# Shaping a minibinder for ribosomal-protein-alanine N-acetyltransferase

The target is ribosomal-protein-alanine N-acetyltransferase.

Target sequence: MKEIKETLRVERFVKDYLNEVLEVEKECFPKKPYDAKTFLHWYSSEPEGFLIVRLGEEIAGYIIASSVEKEIISIAVKKKFRNLGIGSFLLKEALNYLFSKGAEEVVLHVRVGNKRAIEFYERNGFEIVKKIEGYYGDEDAYLMKLPKEKFFNGKD

Starting binder: MVYNVKAEKIGENLYRVTLPDGDTVEMTREEKVLVIDREKGIILPVYLSPDGKSAKVIPEPIQ

Backbone model:
């Protein structure tokens, strides 16, 4: 029995995945989840930047990147699939995409209280550059940044 | 460590990649593949080459 490996597949979002992506979103962001309209907006405006990851039929997570904003818009991985490197893999794929589109640096916003996400982004080379008061309405945000040179020099 | 491994076209848009341990994975060009090897405690991102004759495999520890 040599099938002890699990194979995860990353592919572009399509509308058929919408309900499953919404379930991932509600699990990961129960207080203020994105709605269907938000996901469909990103799908229609920049489908190449909207990726999902699946294990068989199950969607384990997603990432949304904007080449216009040069930004990681959102990333989510279901709790049962965390700490397997899936988030980092999604992030690296999105970053490769953004840099291939000409970004010299990529930014993101994160709630100041989300220590897990901040640590995740720091492990992937992002640095806090600014705090934006009231960005989320109910909470401040950190603006984090990753320069192209740091991403390519630090991949090892 | 980065491994360069064999890949072969086995269908119209289907490729078989031979991992460093000899196991195989099948993938399309549109897919990106992440293999999780729980026994070894590693993850294996697999990147198919443009010509489909090889792949890059970059093992990382499971965090």
């Amino acid at each position: 029995m040599k099938e002890i490996k699990e194979t995860l597949r990353v592919e572009r979002f399509v509308k058929d995945y919408l309900n499953e992506v919404l379930e991932v979103e509600k699990e990961c962001f129960p207080k203020k989840p994105y709605d269907a309209k938000t996901f469909l907006h990103w799908y229609s405006s920049e489908p190449e930047g909207f990726l999902i990851v699946r294990l068989g039929e199950e969607i384990a997570g997603y990432i949304i990147a904007s080449s216009v904003e040069k930004e990681i818009i959102s990333i989510a991985v279901k709790k049962k699939f965390r700490n397997l490197g899936i988030g980092s893999f999604l992030l690296k794929e999105a970053l490769n995409y953004l840099f291939s589109k000409g970004a010299e640096e990529v930014v993101l916003h994160v709630r100041v209280g989300n220590k897990r996400a901040i640590e995740f982004y720091e492990r992937n080379g992002f640095e806090i550059v600014k705090k934006i008061e009231g960005y989320y309405g109910d909470e401040d945000a950190y603006l984090m940044k990753l320069p192209k040179e740091k991403f390519f020099n630090g991949k090892d | 460590m980065v491994y360069n491994v064999k890949a072969e076209k086995i269908g119209e848009n289907l490729y078989r990649v031979t991992l460093p341990d000899g196991d195989t994975v099948e993938m399309t060009r549109e897919e990106k593949v992440l293999v999780i090897d729980r026994e070894k405690g590693i993850i294996l991102p697999v990147y198919l080459s443009p010509d489909g004759k090889s792949a890059k495999v970059i093992p990382e520890p499971i965090q």

Every structure and binding effect here is a computational prediction, with no experimental measurement behind it.

## The paired strands

Q: What happens when the starting binder, our first reference, takes the swaps Lys32 to Arg and Ile36 to Leu?

A: They are predicted to be tolerated, and the reference stays. Both positions keep their backbone hydrogen bonds, to target Val10 and Glu6 respectively. Arg32 adds a salt bridge to target Glu93, while Leu36 trades packing against target Leu8 for Glu6, with no net benefit.

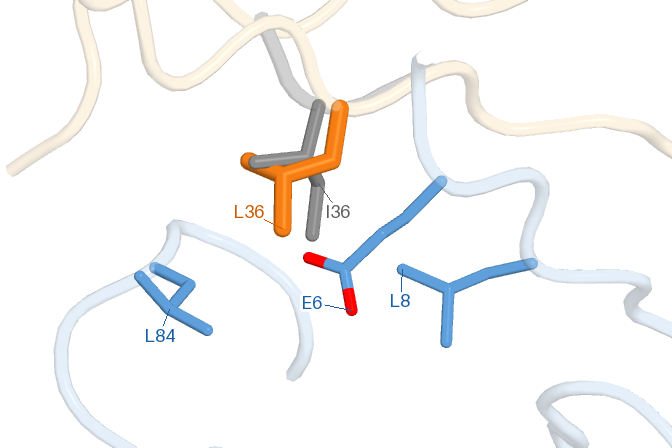
Ile36 to Leu beside target Glu6, Leu8 and Leu84, with the old side chain gray, the new one orange and target residues blue. Each close-up shows one of several predicted models, with close polar atoms joined by dashes; a bond that most other predictions lack is treated as absent in the text.

Q: What about Val35 to Leu with Ile36 to Asp?

A: This step is predicted to destabilize the complex severely, and no reliable binding pose emerges. Binder Val35 rested against target Lys5, and Ile36 against Leu8 and Leu84. A charge between those leucines is plausibly costly, though Leu35 may contribute.

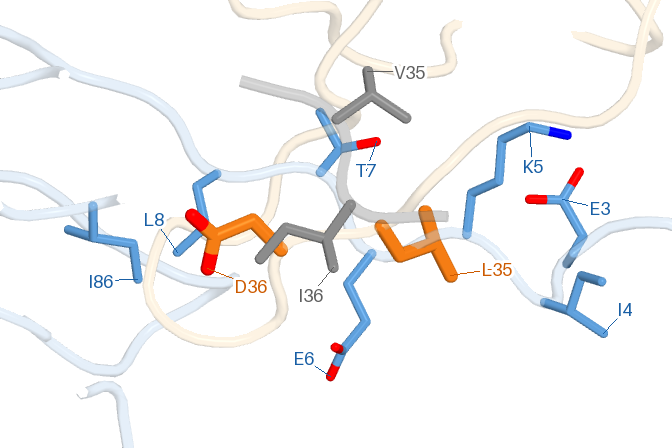
Ile36 to Asp and Val35 to Leu, overlaid on the earlier pose near target Lys5, Glu6 and Leu8.

Q: How do Asp23 to Glu, Leu34 to Met and Ile62 to Tyr fare?

A: The calculation strongly disfavors them. All three keep their target partners: Lys5 for position 23, Leu8, Ile86 and Phe89 for 34, and Leu84 for 62. Binder Tyr47 loses its hydrogen bond to target Glu93, but that hardly explains so large a drop.

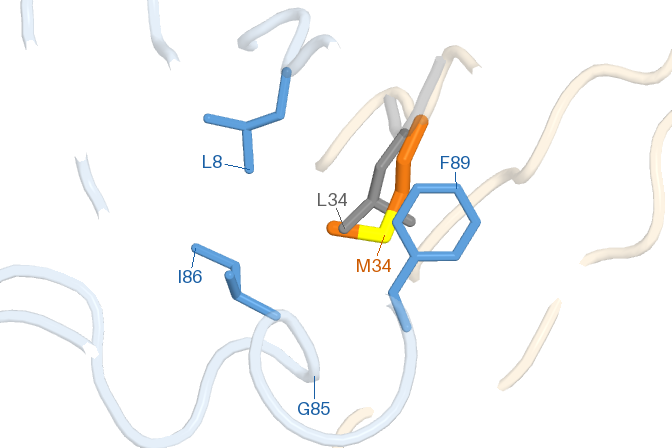
Leu34 to Met among target Leu8, Ile86 and Phe89.

Q: And Leu34 to Ala with Ile36 to Leu?

A: Predicted binding is about unchanged, so the reference stands. Ala34 keeps its backbone bond to target Leu8 but no longer reaches Ile86. Leu36 now touches target Leu55, and binder Ile43 settles against target Leu8 and Phe89, perhaps compensating. Tyr47's hydrogen bond disappears here too, so it seems dispensable.

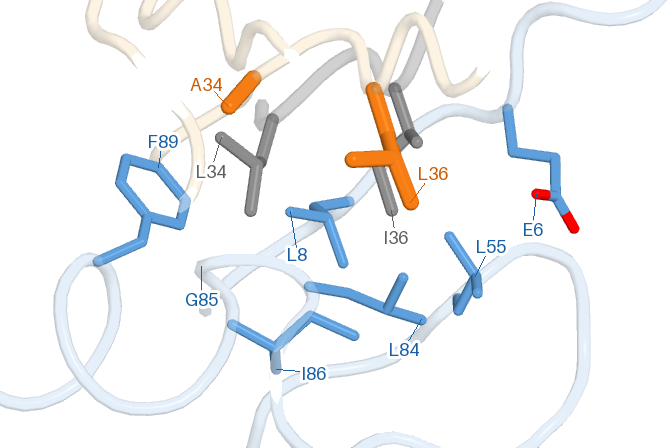
Leu34 to Ala and Ile36 to Leu near target Leu8, Leu55, Ile86 and Phe89.

## Around target Arg9 and the nearby helix

Q: What follows from Lys32 to Thr, Val33 to Leu and Glu60 to Leu?

A: Together they are expected to enhance affinity, and this design becomes the reference. Binder Val33 only grazed the target, whereas the longer Leu33 lies against Thr7 and Arg9. Thr32 keeps the backbone bond but leaves target Glu93, and Leu60 gives up a salt bridge to target Lys92. Better packing may outweigh those losses, though no swap is isolated.

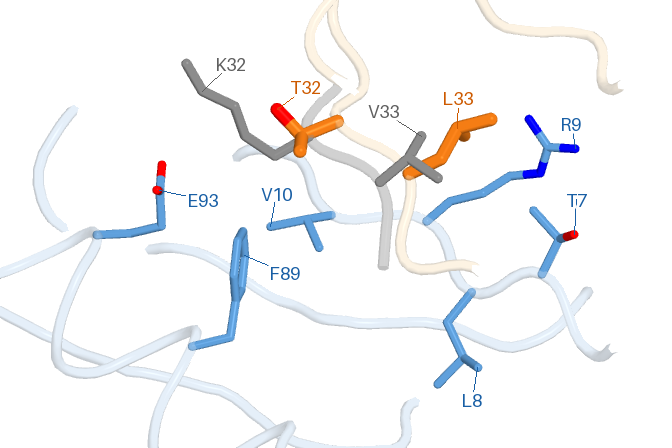
Lys32 to Thr and Val33 to Leu near target Thr7, Arg9, Val10 and Phe89.

Q: What do Met27 to Gln, Glu30 to Ala and Gln63 to Met do?

A: They are predicted to weaken binding greatly. Binder positions 27 and 30 only skim target Arg9, Val10 and Glu11, before and after, and position 63 loses its faint contact around target Leu84. These small changes leave the result unexplained.

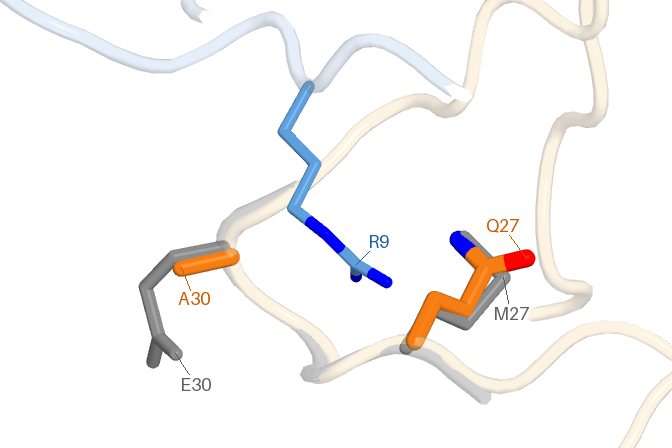
Glu30 to Ala and Met27 to Gln beside target Arg9.

Q: How does the binder respond to Glu26 to Lys, Glu39 to Arg and Ile43 to Val?

A: The set is predicted to be damaging, despite a new salt bridge from Arg39 to target Glu3. Lys26 retains the backbone hydrogen bond to target Arg9 but may bring unwelcome positive charge. The shorter Val43 loses light contact with target Gly85 and Ile86.

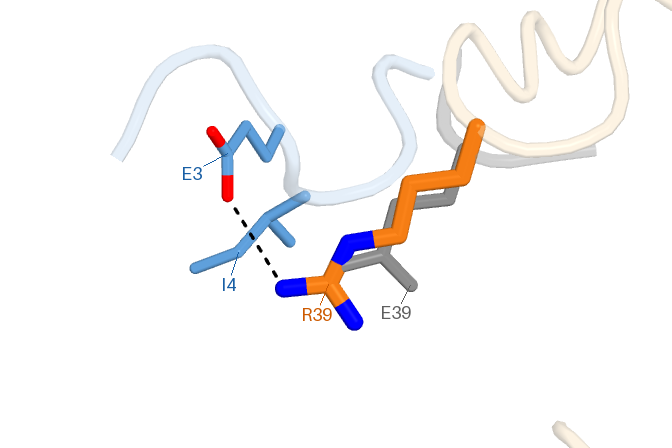
Glu39 to Arg near target Glu3 and Ile4.

Q: What about Ile43 to Met with Ile62 to Leu?

A: This pair is predicted to stabilize the complex and is carried forward as the reference. Binder Ile43 had only light contact, while Met43 nestles against target Gly85 and Phe89. Leu62 keeps position 62's contact with target Leu84. Methionine's flexible reach is a plausible cause, although Leu62 may share the credit.

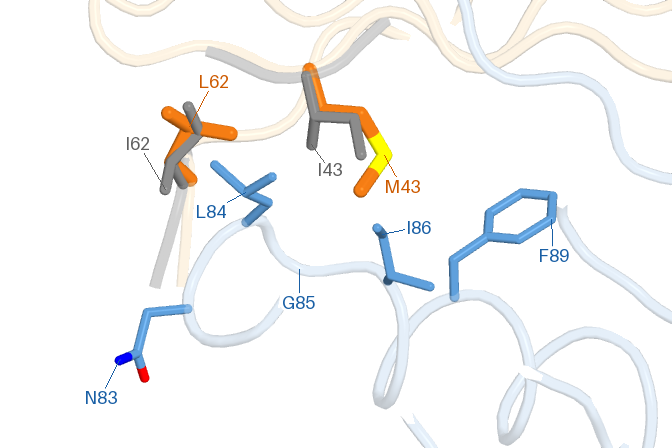
Ile43 to Met and Ile62 to Leu near target Leu84, Gly85 and Phe89.

Q: Next come Glu31 to Tyr and Ile36 to Val: what is their effect?

A: Affinity is expected to fall. Binder Glu31 formed salt bridges with target Arg9 and Arg54, and neutral Tyr31 merely rests against Arg9. Val36 keeps its backbone bond but no longer packs against target Leu8. Either loss could matter, and binder Glu26 and Leu33 also lose contacts with Arg9.

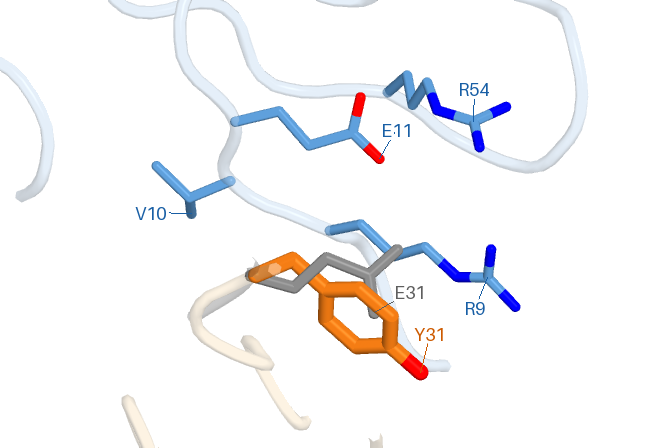
Glu31 to Tyr near target Arg9, Glu11 and Arg54.

## The target's N-terminal end and the Gly85 to Phe89 surface

Q: Where do Glu39 to Asp and Met43 to Tyr lead?

A: They are predicted to weaken binding sharply. Asp39 loses a glancing contact with target Ile4. Tyr43 still meets target Gly85 but gives up packing against Phe89, suggesting that a rigid ring fits poorly here.

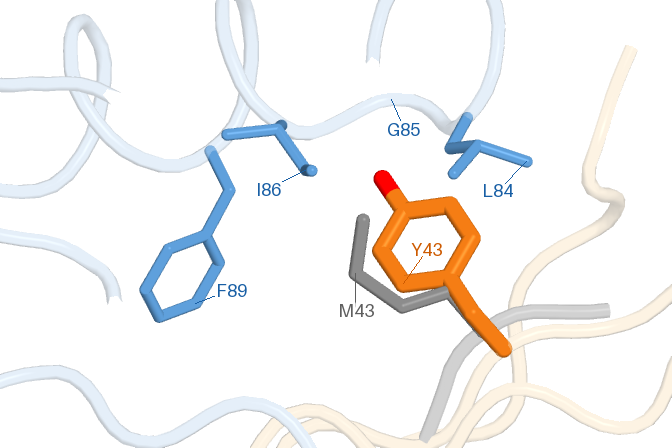
Met43 to Tyr near target Leu84, Gly85, Ile86 and Phe89.

Q: What if Met43 to Tyr comes with Asp21 to His?

A: This step is also heavily disfavored by the calculation. His21 replaces a salt bridge to target Lys5 with a hydrogen bond, and Tyr43 only brushes target Leu84, Gly85 and Phe89. Tyrosine is the common suspect in both steps, though it is never tested alone.

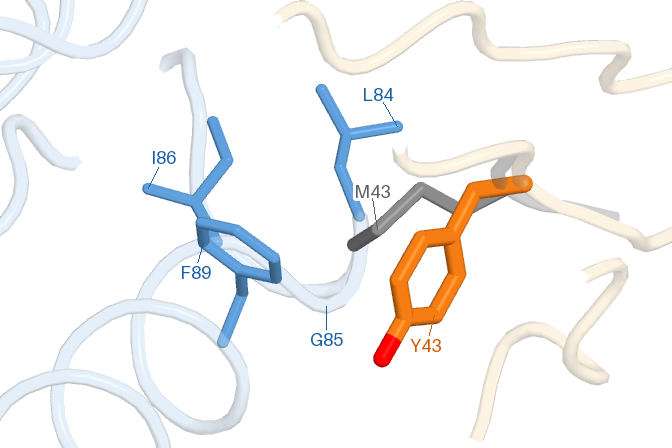
Met43 to Tyr beside target Gly85 and Phe89.

Q: How do Asp37 to Tyr, Pro45 to Arg and Gln63 to Tyr compare with the reference?

A: They are expected to reduce affinity. Tyr37 adds target Glu3 to its Lys5 contact, Arg45 stays against target Phe89, and Tyr63 just grazes target Asn83. Meanwhile, binder Asp21 loses its salt bridge to Lys5 and Tyr47 slips off Phe89, which may outweigh the gains.

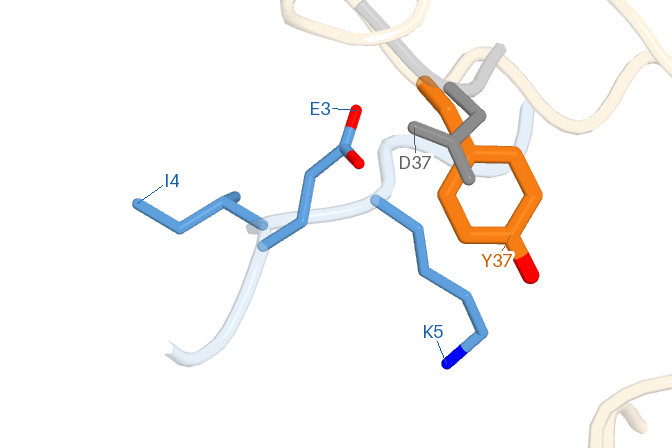
Asp37 to Tyr near target Glu3, Ile4 and Lys5.

Q: What comes of Tyr15 to Phe with Pro45 to Ala?

A: The pair is predicted to be advantageous and becomes the reference. Binder position 15 has no lasting target contact either way, and Ala45 meets target Phe89 just as proline did. The contacts do not explain the gain, though removing proline may ease the binder's strand.

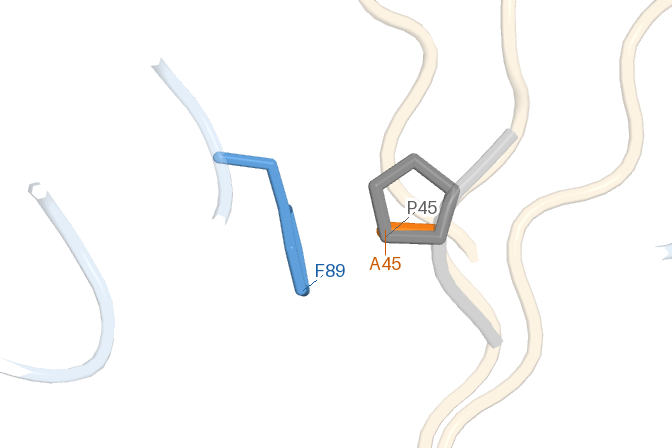
Pro45 to Ala beside target Phe89.

## Along the binder's pairing strand

Q: What is the effect of Val35 to Asn with Glu39 to Asn?

A: The complex is predicted to be greatly destabilized, with no dependable pose. Binder Val35 lay against target Lys5, and Glu39 against Glu3. Both replacements of Val35 accompany an uncertain pose, so its branched, strand-favoring shape may matter, although other swaps were present each time.

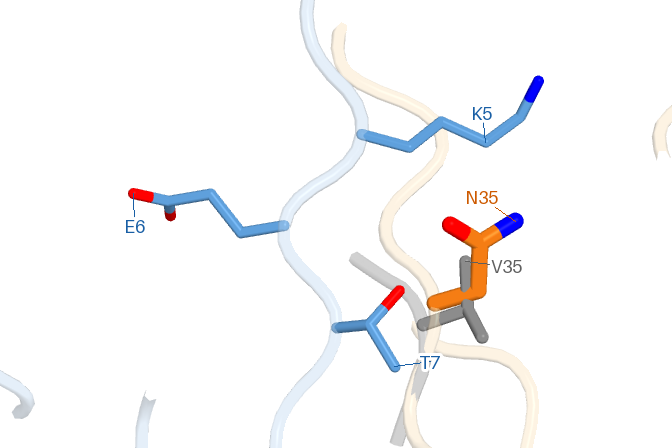
Val35 to Asn, overlaid on the earlier pose near target Lys5, Glu6 and Thr7.

Q: And Glu31 to Thr with Leu33 to Phe?

A: These are predicted to be very damaging. Phe33 retains contact with target Thr7 and Arg9, but Thr31 loses the salt bridges to Arg9 and Arg54, and binder Glu26 loses its hydrogen bond to Arg9. As with Tyr31, the missing negative charge is a likely factor.

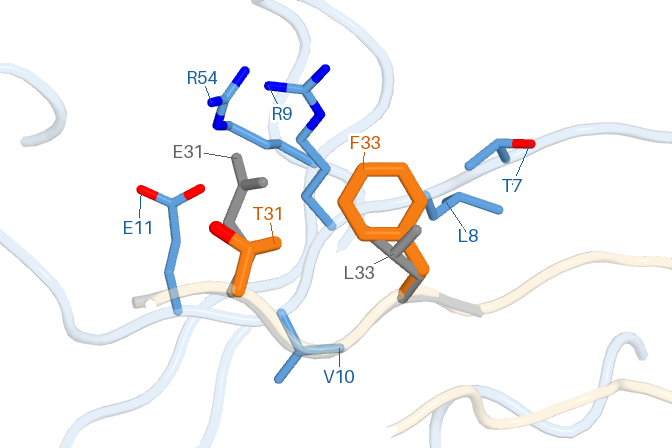
Glu31 to Thr and Leu33 to Phe near target Thr7, Arg9 and Arg54.

Q: What happens with Thr32 to Lys, Leu33 to Val and Ala45 to Pro, all starting residues?

A: The calculation disfavors them by a wide margin. Lys32 gains a salt bridge to target Glu93, and Pro45 still meets Phe89. However, Val33 only skims target Thr7 and Arg9, and binder Glu31 stops packing against Arg9. This fits a role for Leu33 without isolating it.

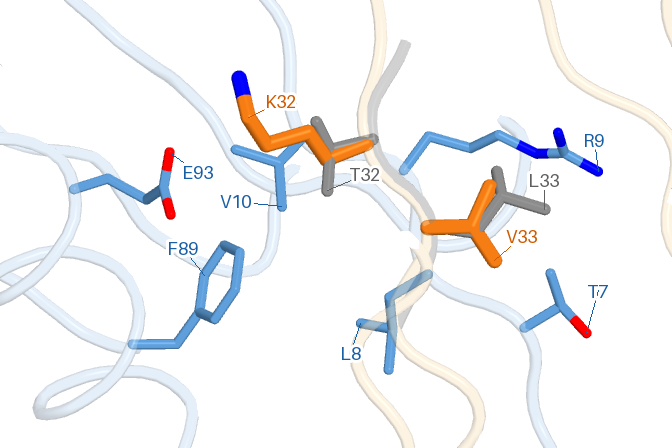
Thr32 to Lys and Leu33 to Val near target Thr7, Arg9, Phe89 and Glu93.

## What this target wants

The best design is the reference carrying Phe15, Thr32, Leu33, Met43, Ala45, Leu60 and Leu62. It is predicted to bind far more strongly than the start, with a confidently modelled interface.

Final binder: MVYNVKAEKIGENLFRVTLPDGDTVEMTREETLLVIDREKGIMLAVYLSPDGKSAKVIPLPLQ

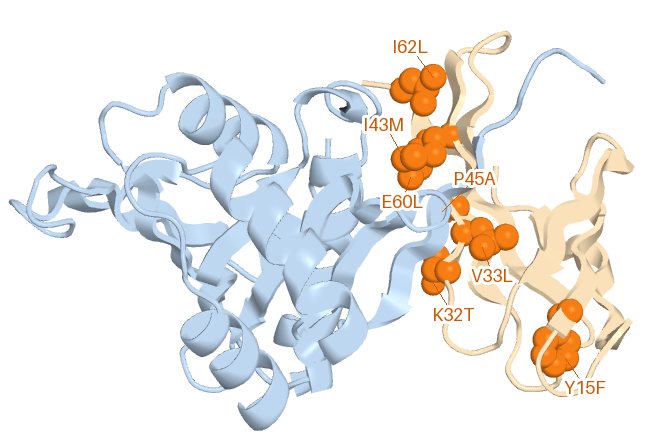
The final complex, with the target pale blue, the binder pale orange and side chains that differ from the start as orange spheres.

The predictions favor a binder strand whose positions 32, 34 and 36 make backbone hydrogen bonds to target Val10, Leu8 and Glu6. Along it, they favor leucine at 33, valine at 35 and isoleucine or leucine at 36, while 34 can tolerate alanine alongside Leu36.

The favored design also places acids opposite the target's bases: binder Glu31 by Arg9 and Arg54, and Asp21 and Asp23 by Lys5. Around target Leu84, Gly85 and Phe89, it uses flexible Met43, small Ala45, aromatic Tyr47 and aliphatic Leu62.

Since all swaps were made in combination, the cautions are provisional. The predictions argue against neutralizing position 31, replacing Val35, putting aspartate or valine at 36, or placing tyrosine at 43. Added salt bridges to target Glu3 or Glu93 never accompany a predicted improvement.